Designing a minibinder against serine acetyltransferase

Serine acetyltransferase is an enzyme of cysteine biosynthesis. The site considered here is a run of loops near the end of the chain shown, where lysines mingle with nonpolar residues and exposed backbone.

Target sequence: MFIHKFSDVHSSKIGKNTRVWQFSVILENAIIGEDCNICAHTLIENDVSIGNRVTIKSGVYIWDGITIEDDVFIGPCVTFTNDKKPKSKKYPEKFSRTIIKKGASIGANATILPGITIGEGAMIGAGSVVTKDVPANITVIGNPAKAVKEK

Starting binder sequence: GSSSSSSEEEAEEKANEVMNNIYADYWDDIQDGKLTKEAKKELIKKAKKAVKAAGGKVQYQLEELEDLLAAQ

Co-folded model of the target and the binder:
Amino acid sequence: MFIHKFSDVHSSKIGKNTRVWQFSVILENAIIGEDCNICAHTLIENDVSIGNRVTIKSGVYIWDGITIEDDVFIGPCVTFTNDKKPKSKKYPEKFSRTIIKKGASIGANATILPGITIGEGAMIGAGSVVTKDVPANITVIGNPAKAVKEK
Amino acid sequence: GSSSSSSEEEAEEKANEVMNNIYADYWDDIQDGKLTKEAKKELIKKAKKAVKAAGGKVQYQLEELEDLLAAQ
């Protein structure tokens, strides 16, 4: 396990061979599996579960209520949102849960709205805004993201 | 394909391609939850027929579509 000296890591639940790079913040209750790459300038909050062999590129913030399964790739500056109607100092009683299923890939600068499930092996095009659940093995692109033919 | 394992992989790949096309063609209808009960049944029949015609056999993608439509 590698934890860079300029990271701020409070979790003791980080698996073998996982690498955590500079200026990353990992809160106390976060669970991170083995063989992950947690790139620089990331945030991983408490109610977060990350599986094995996950890559999280720089500039990604993983809020409470997000589950990321094994073999997921999250591109740089992907944005997860957790409140459909955000207002300053108005906090919902519960945030919707977001699940990124095994083997899914999320392209750079994509935005994932609250409560979205990204199916196994699904592919989110860079810069997309995902407003609905994405079925397994489906590729979506655009704003709003829609399925595209793979041929 | 001389092996049954290779034939199963080809059938699964063909089913995945067909399902991608179904979702691409009907994305808004499926995702907005505005299909009538009859339209849902016709879409499922169309998907099953298209998967079989392409030589596909992957049951889980059809089941996922069925479950998605049933939850609406």

The binder has 72 residues and carries every mutation, so any residue numbered above 72 belongs to the target. All structures and changes in binding are predictions, not measurements. Each variant is compared with the baseline, the best design so far.

What do p.Asn21Ala and p.Asp28Arg do together in the binder's first helix? The calculation strongly disfavors them. In the baseline, Asn21 rests against target Lys149 and Asp28 forms a salt bridge with Lys146, whereas the variant cannot be placed reliably on the target. Arginine may repel Lys146, but the effects of the two mutations cannot be separated.

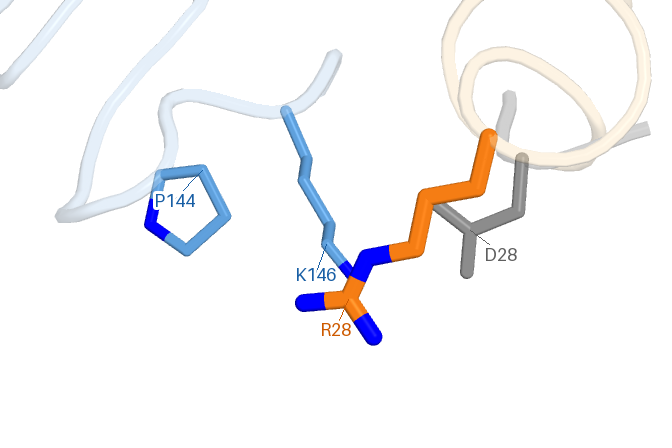
The p.Asp28Arg mutation is overlaid on the earlier pose near target Pro144 and Lys146, with the old side chain gray, the new one orange and target residues blue. In every panel, a dashed line is a polar contact in that particular model; only those that persist from model to model count as bonds in the text.

How does p.Gln31Met, near the end of that helix, fare? It is predicted to be highly deleterious. Gln31 lies against target Lys132 and hydrogen bonds to the backbone of Asp133. Methionine has similar reach but no amide, which may be why no convincing complex forms.

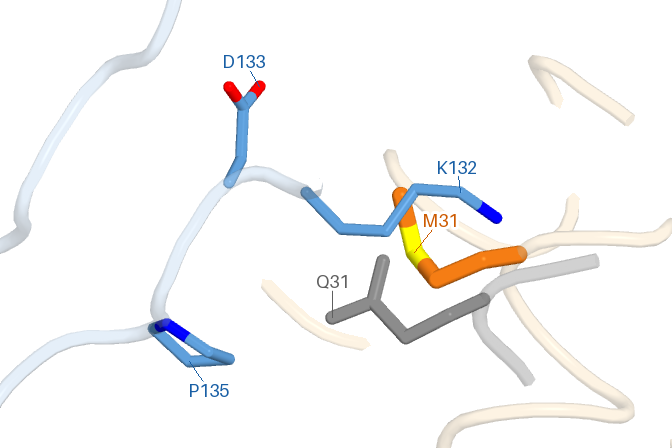
The p.Gln31Met mutation is overlaid on the earlier pose beside target Lys132, Asp133 and Pro135.

What about p.Gln31Asp at the same position? It is predicted to be about neutral, so Gln31 stays. Aspartate gives up the bond to Asp133 but forms a salt bridge with Lys132, while binder Trp27 gains contact with Lys132 and Gln61 bonds to Asn137. These gains seem to offset the loss.

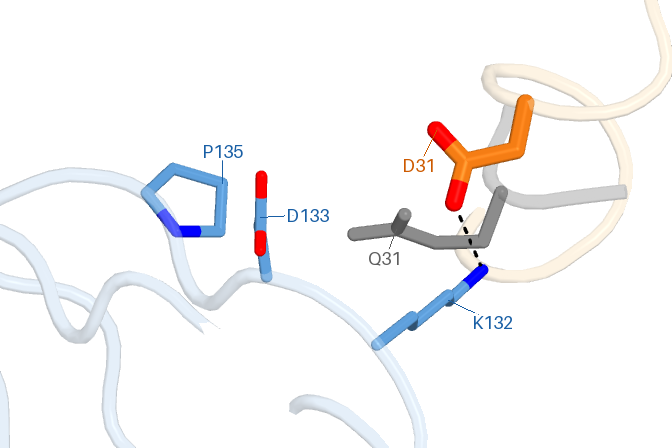
The p.Gln31Asp mutation is shown with target Lys132, Asp133 and Pro135.

What happens one residue along, with p.Asp32Tyr? This variant comes out ahead in the prediction and becomes the baseline. The salt bridge to target Lys132 gives way to a tyrosine that lies against that lysine and hydrogen bonds to Thr131. Binder Leu68 also meets Pro135. An aromatic ring can cover the nonpolar stem of a lysine, and here the added contacts apparently outweigh the lost charge pair.

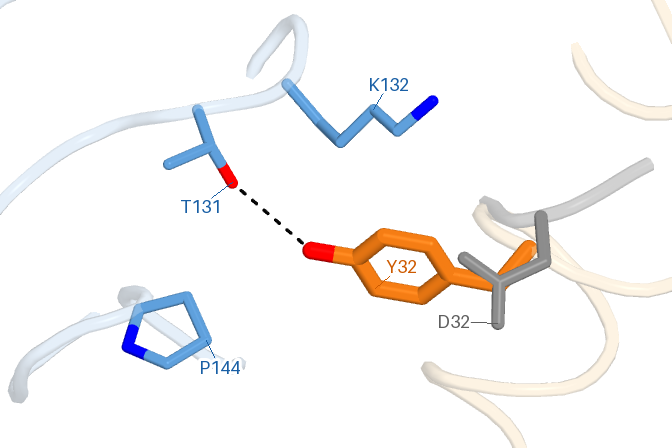
The p.Asp32Tyr mutation is shown with target Thr131, Lys132 and Pro144.

What is the effect of p.Leu35Ala, in the loop after the first helix? It is predicted to diminish binding sharply. Leu35 has no lasting contact with the target, yet the variant has no dependable binding position. The contacts do not explain this, though leucine may support the binder's own fold.

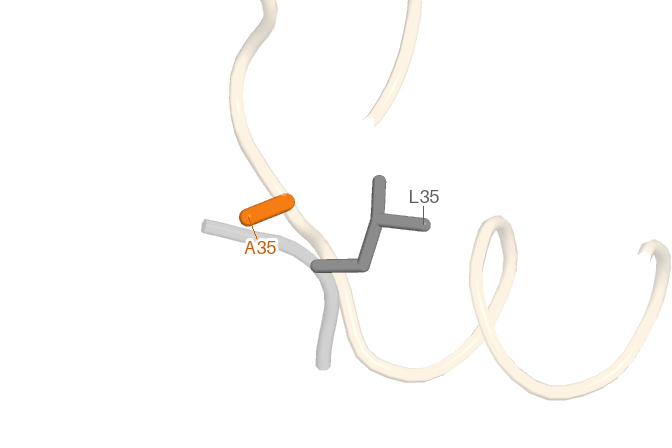
The p.Leu35Ala mutation is overlaid on the earlier pose, with no target residue near enough to draw.

How do p.Tyr23Met and p.Ala24Asn, neighbors in the first helix, perform? Their predicted effect is strongly negative, and the complex becomes uncertain. Tyr23 normally covers target Pro135 and Ile138, while Ala24 fits against Ala147, Val148 and Lys149. Losing the ring, crowding a polar side chain into the alanine's space, or both could be responsible.

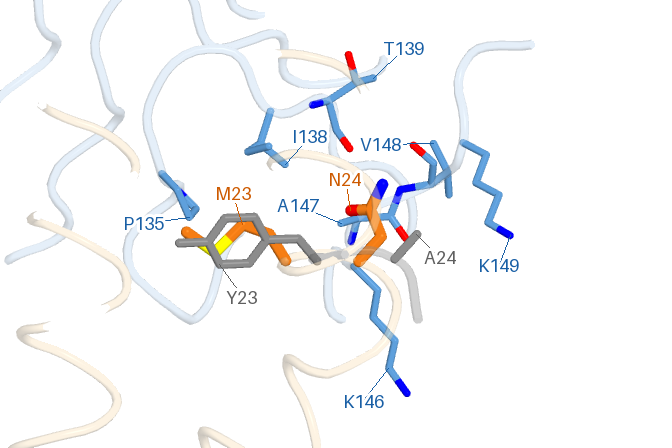
The p.Tyr23Met and p.Ala24Asn mutations are overlaid on the earlier pose near target Pro135, Ile138 and Lys146 through Lys149.

What does p.Asn21Gly do on its own? It falls far behind in the prediction, with no trustworthy placement. Glycine removes the side chain that touches target Lys149 and also tends to destabilize helices, so either contact or shape may suffer.

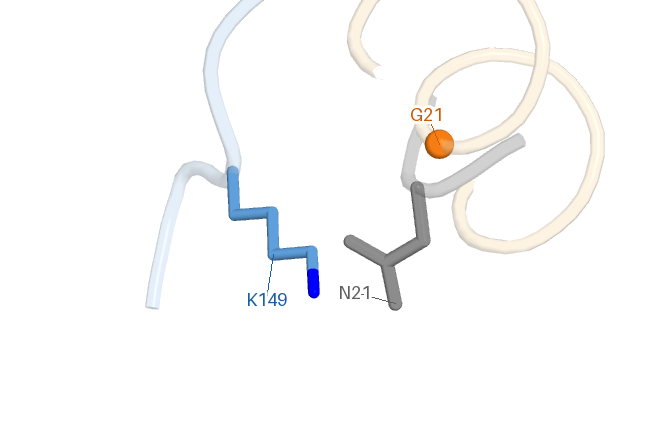
The p.Asn21Gly mutation is overlaid on the earlier pose beside target Lys149.

How is p.Asp28Asn received? The calculation heavily disfavors it and finds no reliable complex. Asparagine is nearly the same size as aspartate but cannot form the salt bridge with target Lys146, which suggests that the negative charge itself matters here.

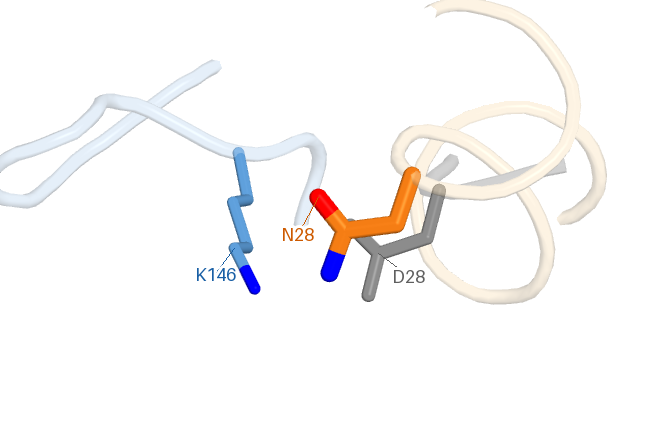
The p.Asp28Asn mutation is overlaid on the earlier pose beside target Lys146.

What comes of pairing p.Asn16Gln with p.Tyr23Trp in the first helix? The pair is predicted to boost binding, and both join Tyr32 in the baseline. Trp23 covers target Pro135 and Ile138 as tyrosine does, while Gln16 only grazes Asn137 and Ile138, giving up the hydrogen bond of Asn16 to Asn137.

Elsewhere, binder Trp27 reaches Val134 and Gln61 engages Ala136 and Asn137, but Asn20 loses its hold on Ile138 and the backbone of Thr139 and Val148. The larger ring plausibly suits the nonpolar patch, although neither mutation is tested alone.

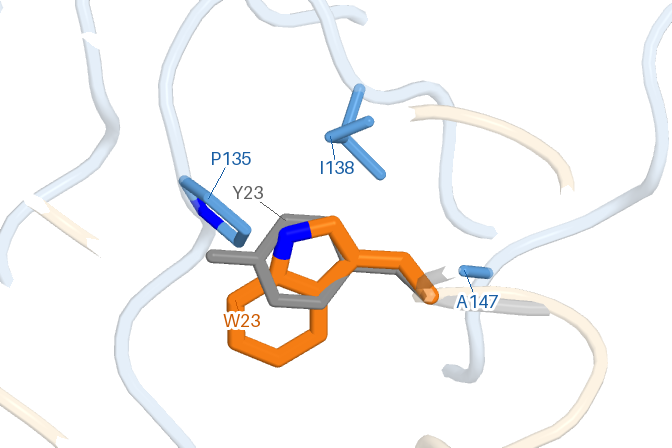
The p.Tyr23Trp mutation is shown with target Pro135, Ile138 and Ala147.

What if p.Asn20Gln and p.Asp29Glu each lengthen a side chain on that helix? The predicted effect is large and negative. In the baseline, Asn20 only brushes target Asn137, Ile138, Val148 and Glu150, and Asp29 has no regular partner on the target. Such sparse contacts do not explain why the variant lacks a clear binding position.

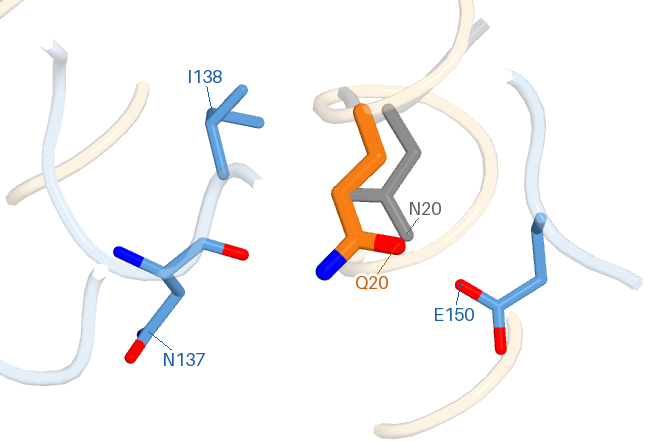
The p.Asn20Gln mutation is overlaid on the earlier pose near target Asn137, Ile138 and Glu150.

Where do p.Asn21Gln and p.Ala24Leu leave the design? It comes out far behind in the prediction and cannot be docked convincingly. Asn21 now just skims target Lys149, while Ala24 sits against Val148 and Lys149. Leucine may be too bulky for that close approach, as asparagine may be, but each is tried only alongside another mutation.

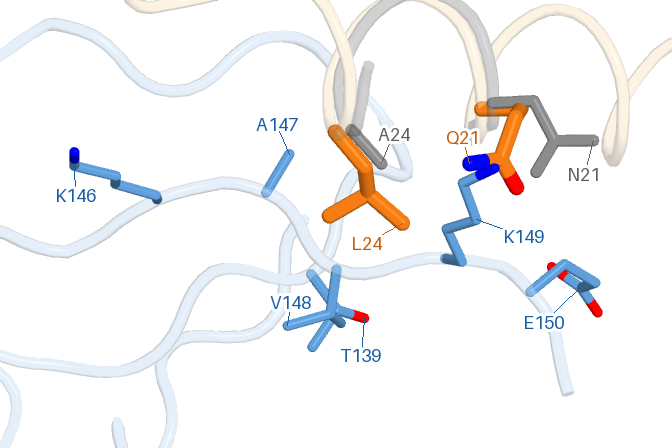
The p.Asn21Gln and p.Ala24Leu mutations are overlaid on the earlier pose near target Thr139 and Lys146 through Glu150.

How does p.Asn20Met combine with p.Asp25Lys? Together they are predicted to be severely deleterious, leaving no well-defined complex. Methionine replaces a polar residue that is only lightly engaged, and lysine turns the salt bridge between Asp25 and target Lys149 into a potential repulsion. The charge reversal is a likely contributor, though it is not isolated.

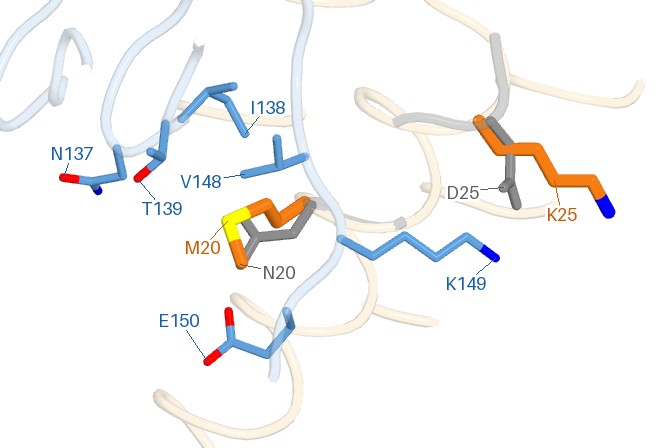
The p.Asn20Met and p.Asp25Lys mutations are overlaid on the earlier pose near target Asn137 through Thr139 and Val148 through Glu150.

What does p.Asn20Gln do by itself? It is predicted to diminish binding greatly. The faint contacts of Asn20 give way to an uncertain placement of the whole binder, so p.Asp29Glu is not needed for the earlier loss. This baseline apparently does not accommodate the longer amide, for reasons the contacts leave open.

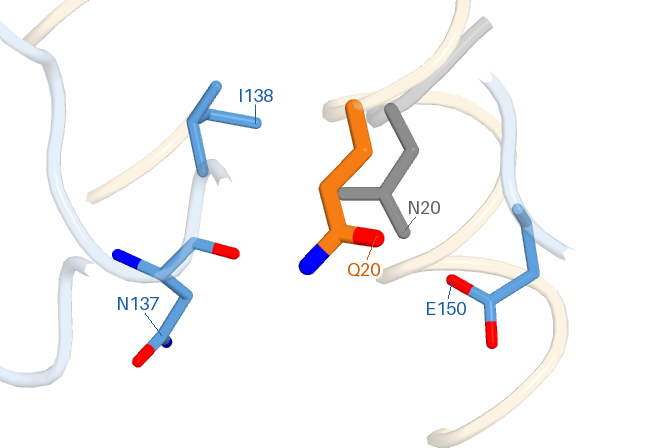
The p.Asn20Gln mutation is overlaid on the earlier pose beside target Asn137, Ile138 and Glu150.

What follows from p.Asp25Ser with p.Gln31Met? The variant is strongly disfavored by the calculation, which settles on no credible complex. Serine cannot keep the salt bridge to target Lys149, and methionine cannot keep the hydrogen bond to Asp133. Since p.Gln31Met alone is already damaging in the starting design, the cost of serine remains unknown.

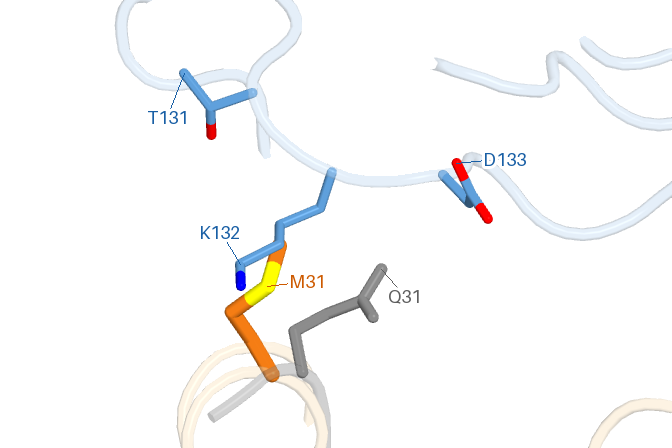
The p.Gln31Met mutation is overlaid on the earlier pose near target Thr131, Lys132 and Asp133.

How does p.Asn20Gln behave alongside p.Tyr32Asp? The combination is predicted to be beneficial and becomes the baseline. Where Asn20 makes only glancing contact, Gln20 nestles against target Ile138, Thr139 and Glu150 and hydrogen bonds to the backbone of Thr139 and Val148. Asp32 trades the tyrosine's contact with Lys132 for the original salt bridge. Binder Gln16 and Asn21 gain bonds to the backbone of Asn137 and Glu150, respectively, and Asp25 settles against Lys149, while Gln61 loses its bond to Asn137.

Only position 32 distinguishes this variant from p.Asn20Gln alone, so the value of Gln20 appears to depend on a residue about three helical turns away. Perhaps Asp32 seats the helix so that the longer amide fits.

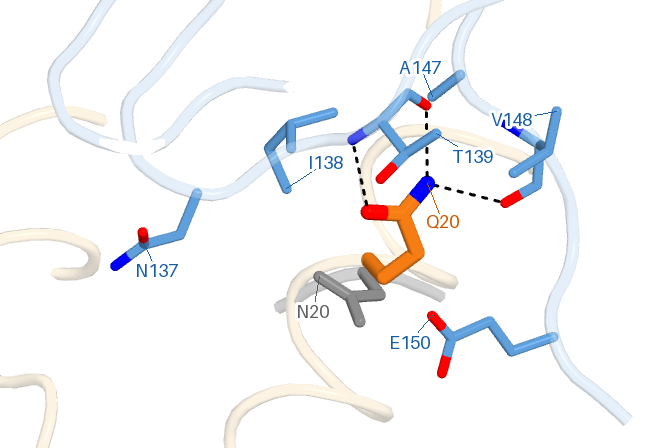
The p.Asn20Gln mutation is shown with target Asn137 through Thr139, Ala147, Val148 and Glu150.

What do p.Asn21Lys in the first helix and p.Gln61Val in the third produce? The variant comes out behind in the prediction. Asn21 touches target Lys149 and Glu150 and bonds to the latter's backbone, and Gln61 bonds to the backbone of Ala136, but neither replacement keeps a stable contact. Binder Ala24, Asp25 and Trp27 also lose some packing, although Gln16 gains some against Asn137. The missing backbone bonds may explain the decline, with each mutation's share unresolved.

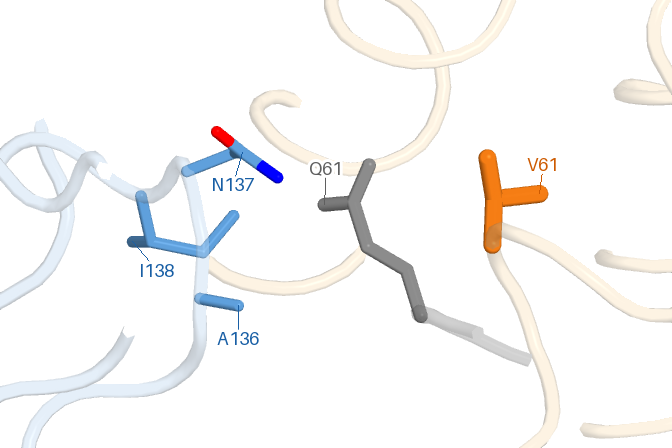
The p.Gln61Val mutation is shown with target Ala136, Asn137 and Ile138.

How does p.Asp28Arg fare alone? Its predicted effect is strongly negative, with no secure placement on the target. A long, positive side chain replaces the acidic partner of Lys146. Taken with p.Asp28Asn, this points to a need for negative charge at this position.

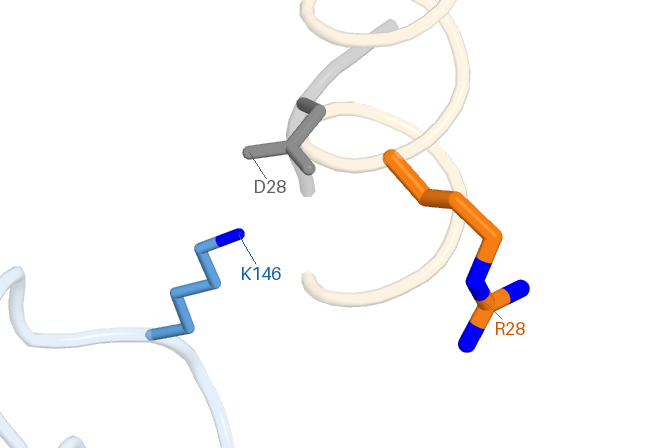
The p.Asp28Arg mutation is overlaid on the earlier pose beside target Lys146.

The best design overall carries p.Asn16Gln, p.Asn20Gln and p.Tyr23Trp, with position 32 back to its original aspartate. It comes out far ahead of the starting design in the prediction, and its interface is modelled with confidence.

Final binder sequence: GSSSSSSEEEAEEKAQEVMQNIWADYWDDIQDGKLTKEAKKELIKKAKKAVKAAGGKVQYQLEELEDLLAAQ

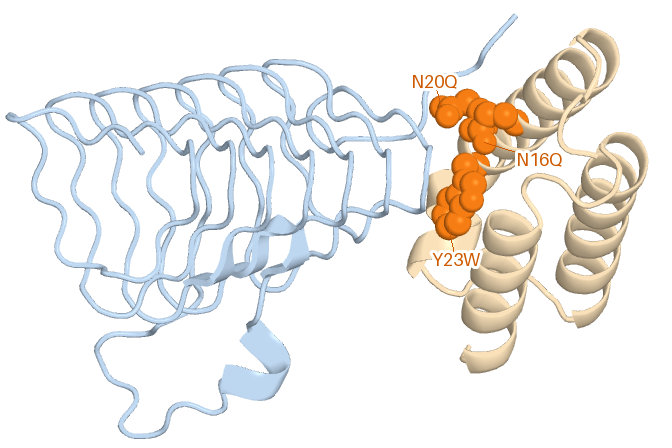
The whole final complex is shown with the target pale blue, the binder pale orange and the side chains that differ from the start as orange spheres.

What, then, does this target want from a binder? The predictions favor a helix with a nonpolar center: Trp23 over target Pro135 and Ile138, Trp27 across Val134, Pro135, Val140, Lys146 and Ala147, and a small Ala24 against Ala147 through Lys149. Around that center, binder Asp25, Asp28 and Asp32 pair with Lys149, Lys146 and Lys132, respectively. The case for an acid is clearest at position 28. Position 32 depends on context, with tyrosine favored in the starting design and aspartate once Gln20 is present.

The predictions also favor polar side chains that reach the target's exposed backbone: Gln16, Gln20, Asn21 and Gln31 on the first helix, supported by Gln61 and Glu64 on the third. Aspartate is a tolerated alternative at position 31. The calculation argues against neutralizing or reversing Asp28, placing methionine at 31 or glycine at 21, combining Gln20 with Tyr32, and trimming Leu35 even though it lies outside the interface. Enlarging Ala24 or removing the charge of Asp25 also looks unfavorable, though that evidence comes only from paired mutations.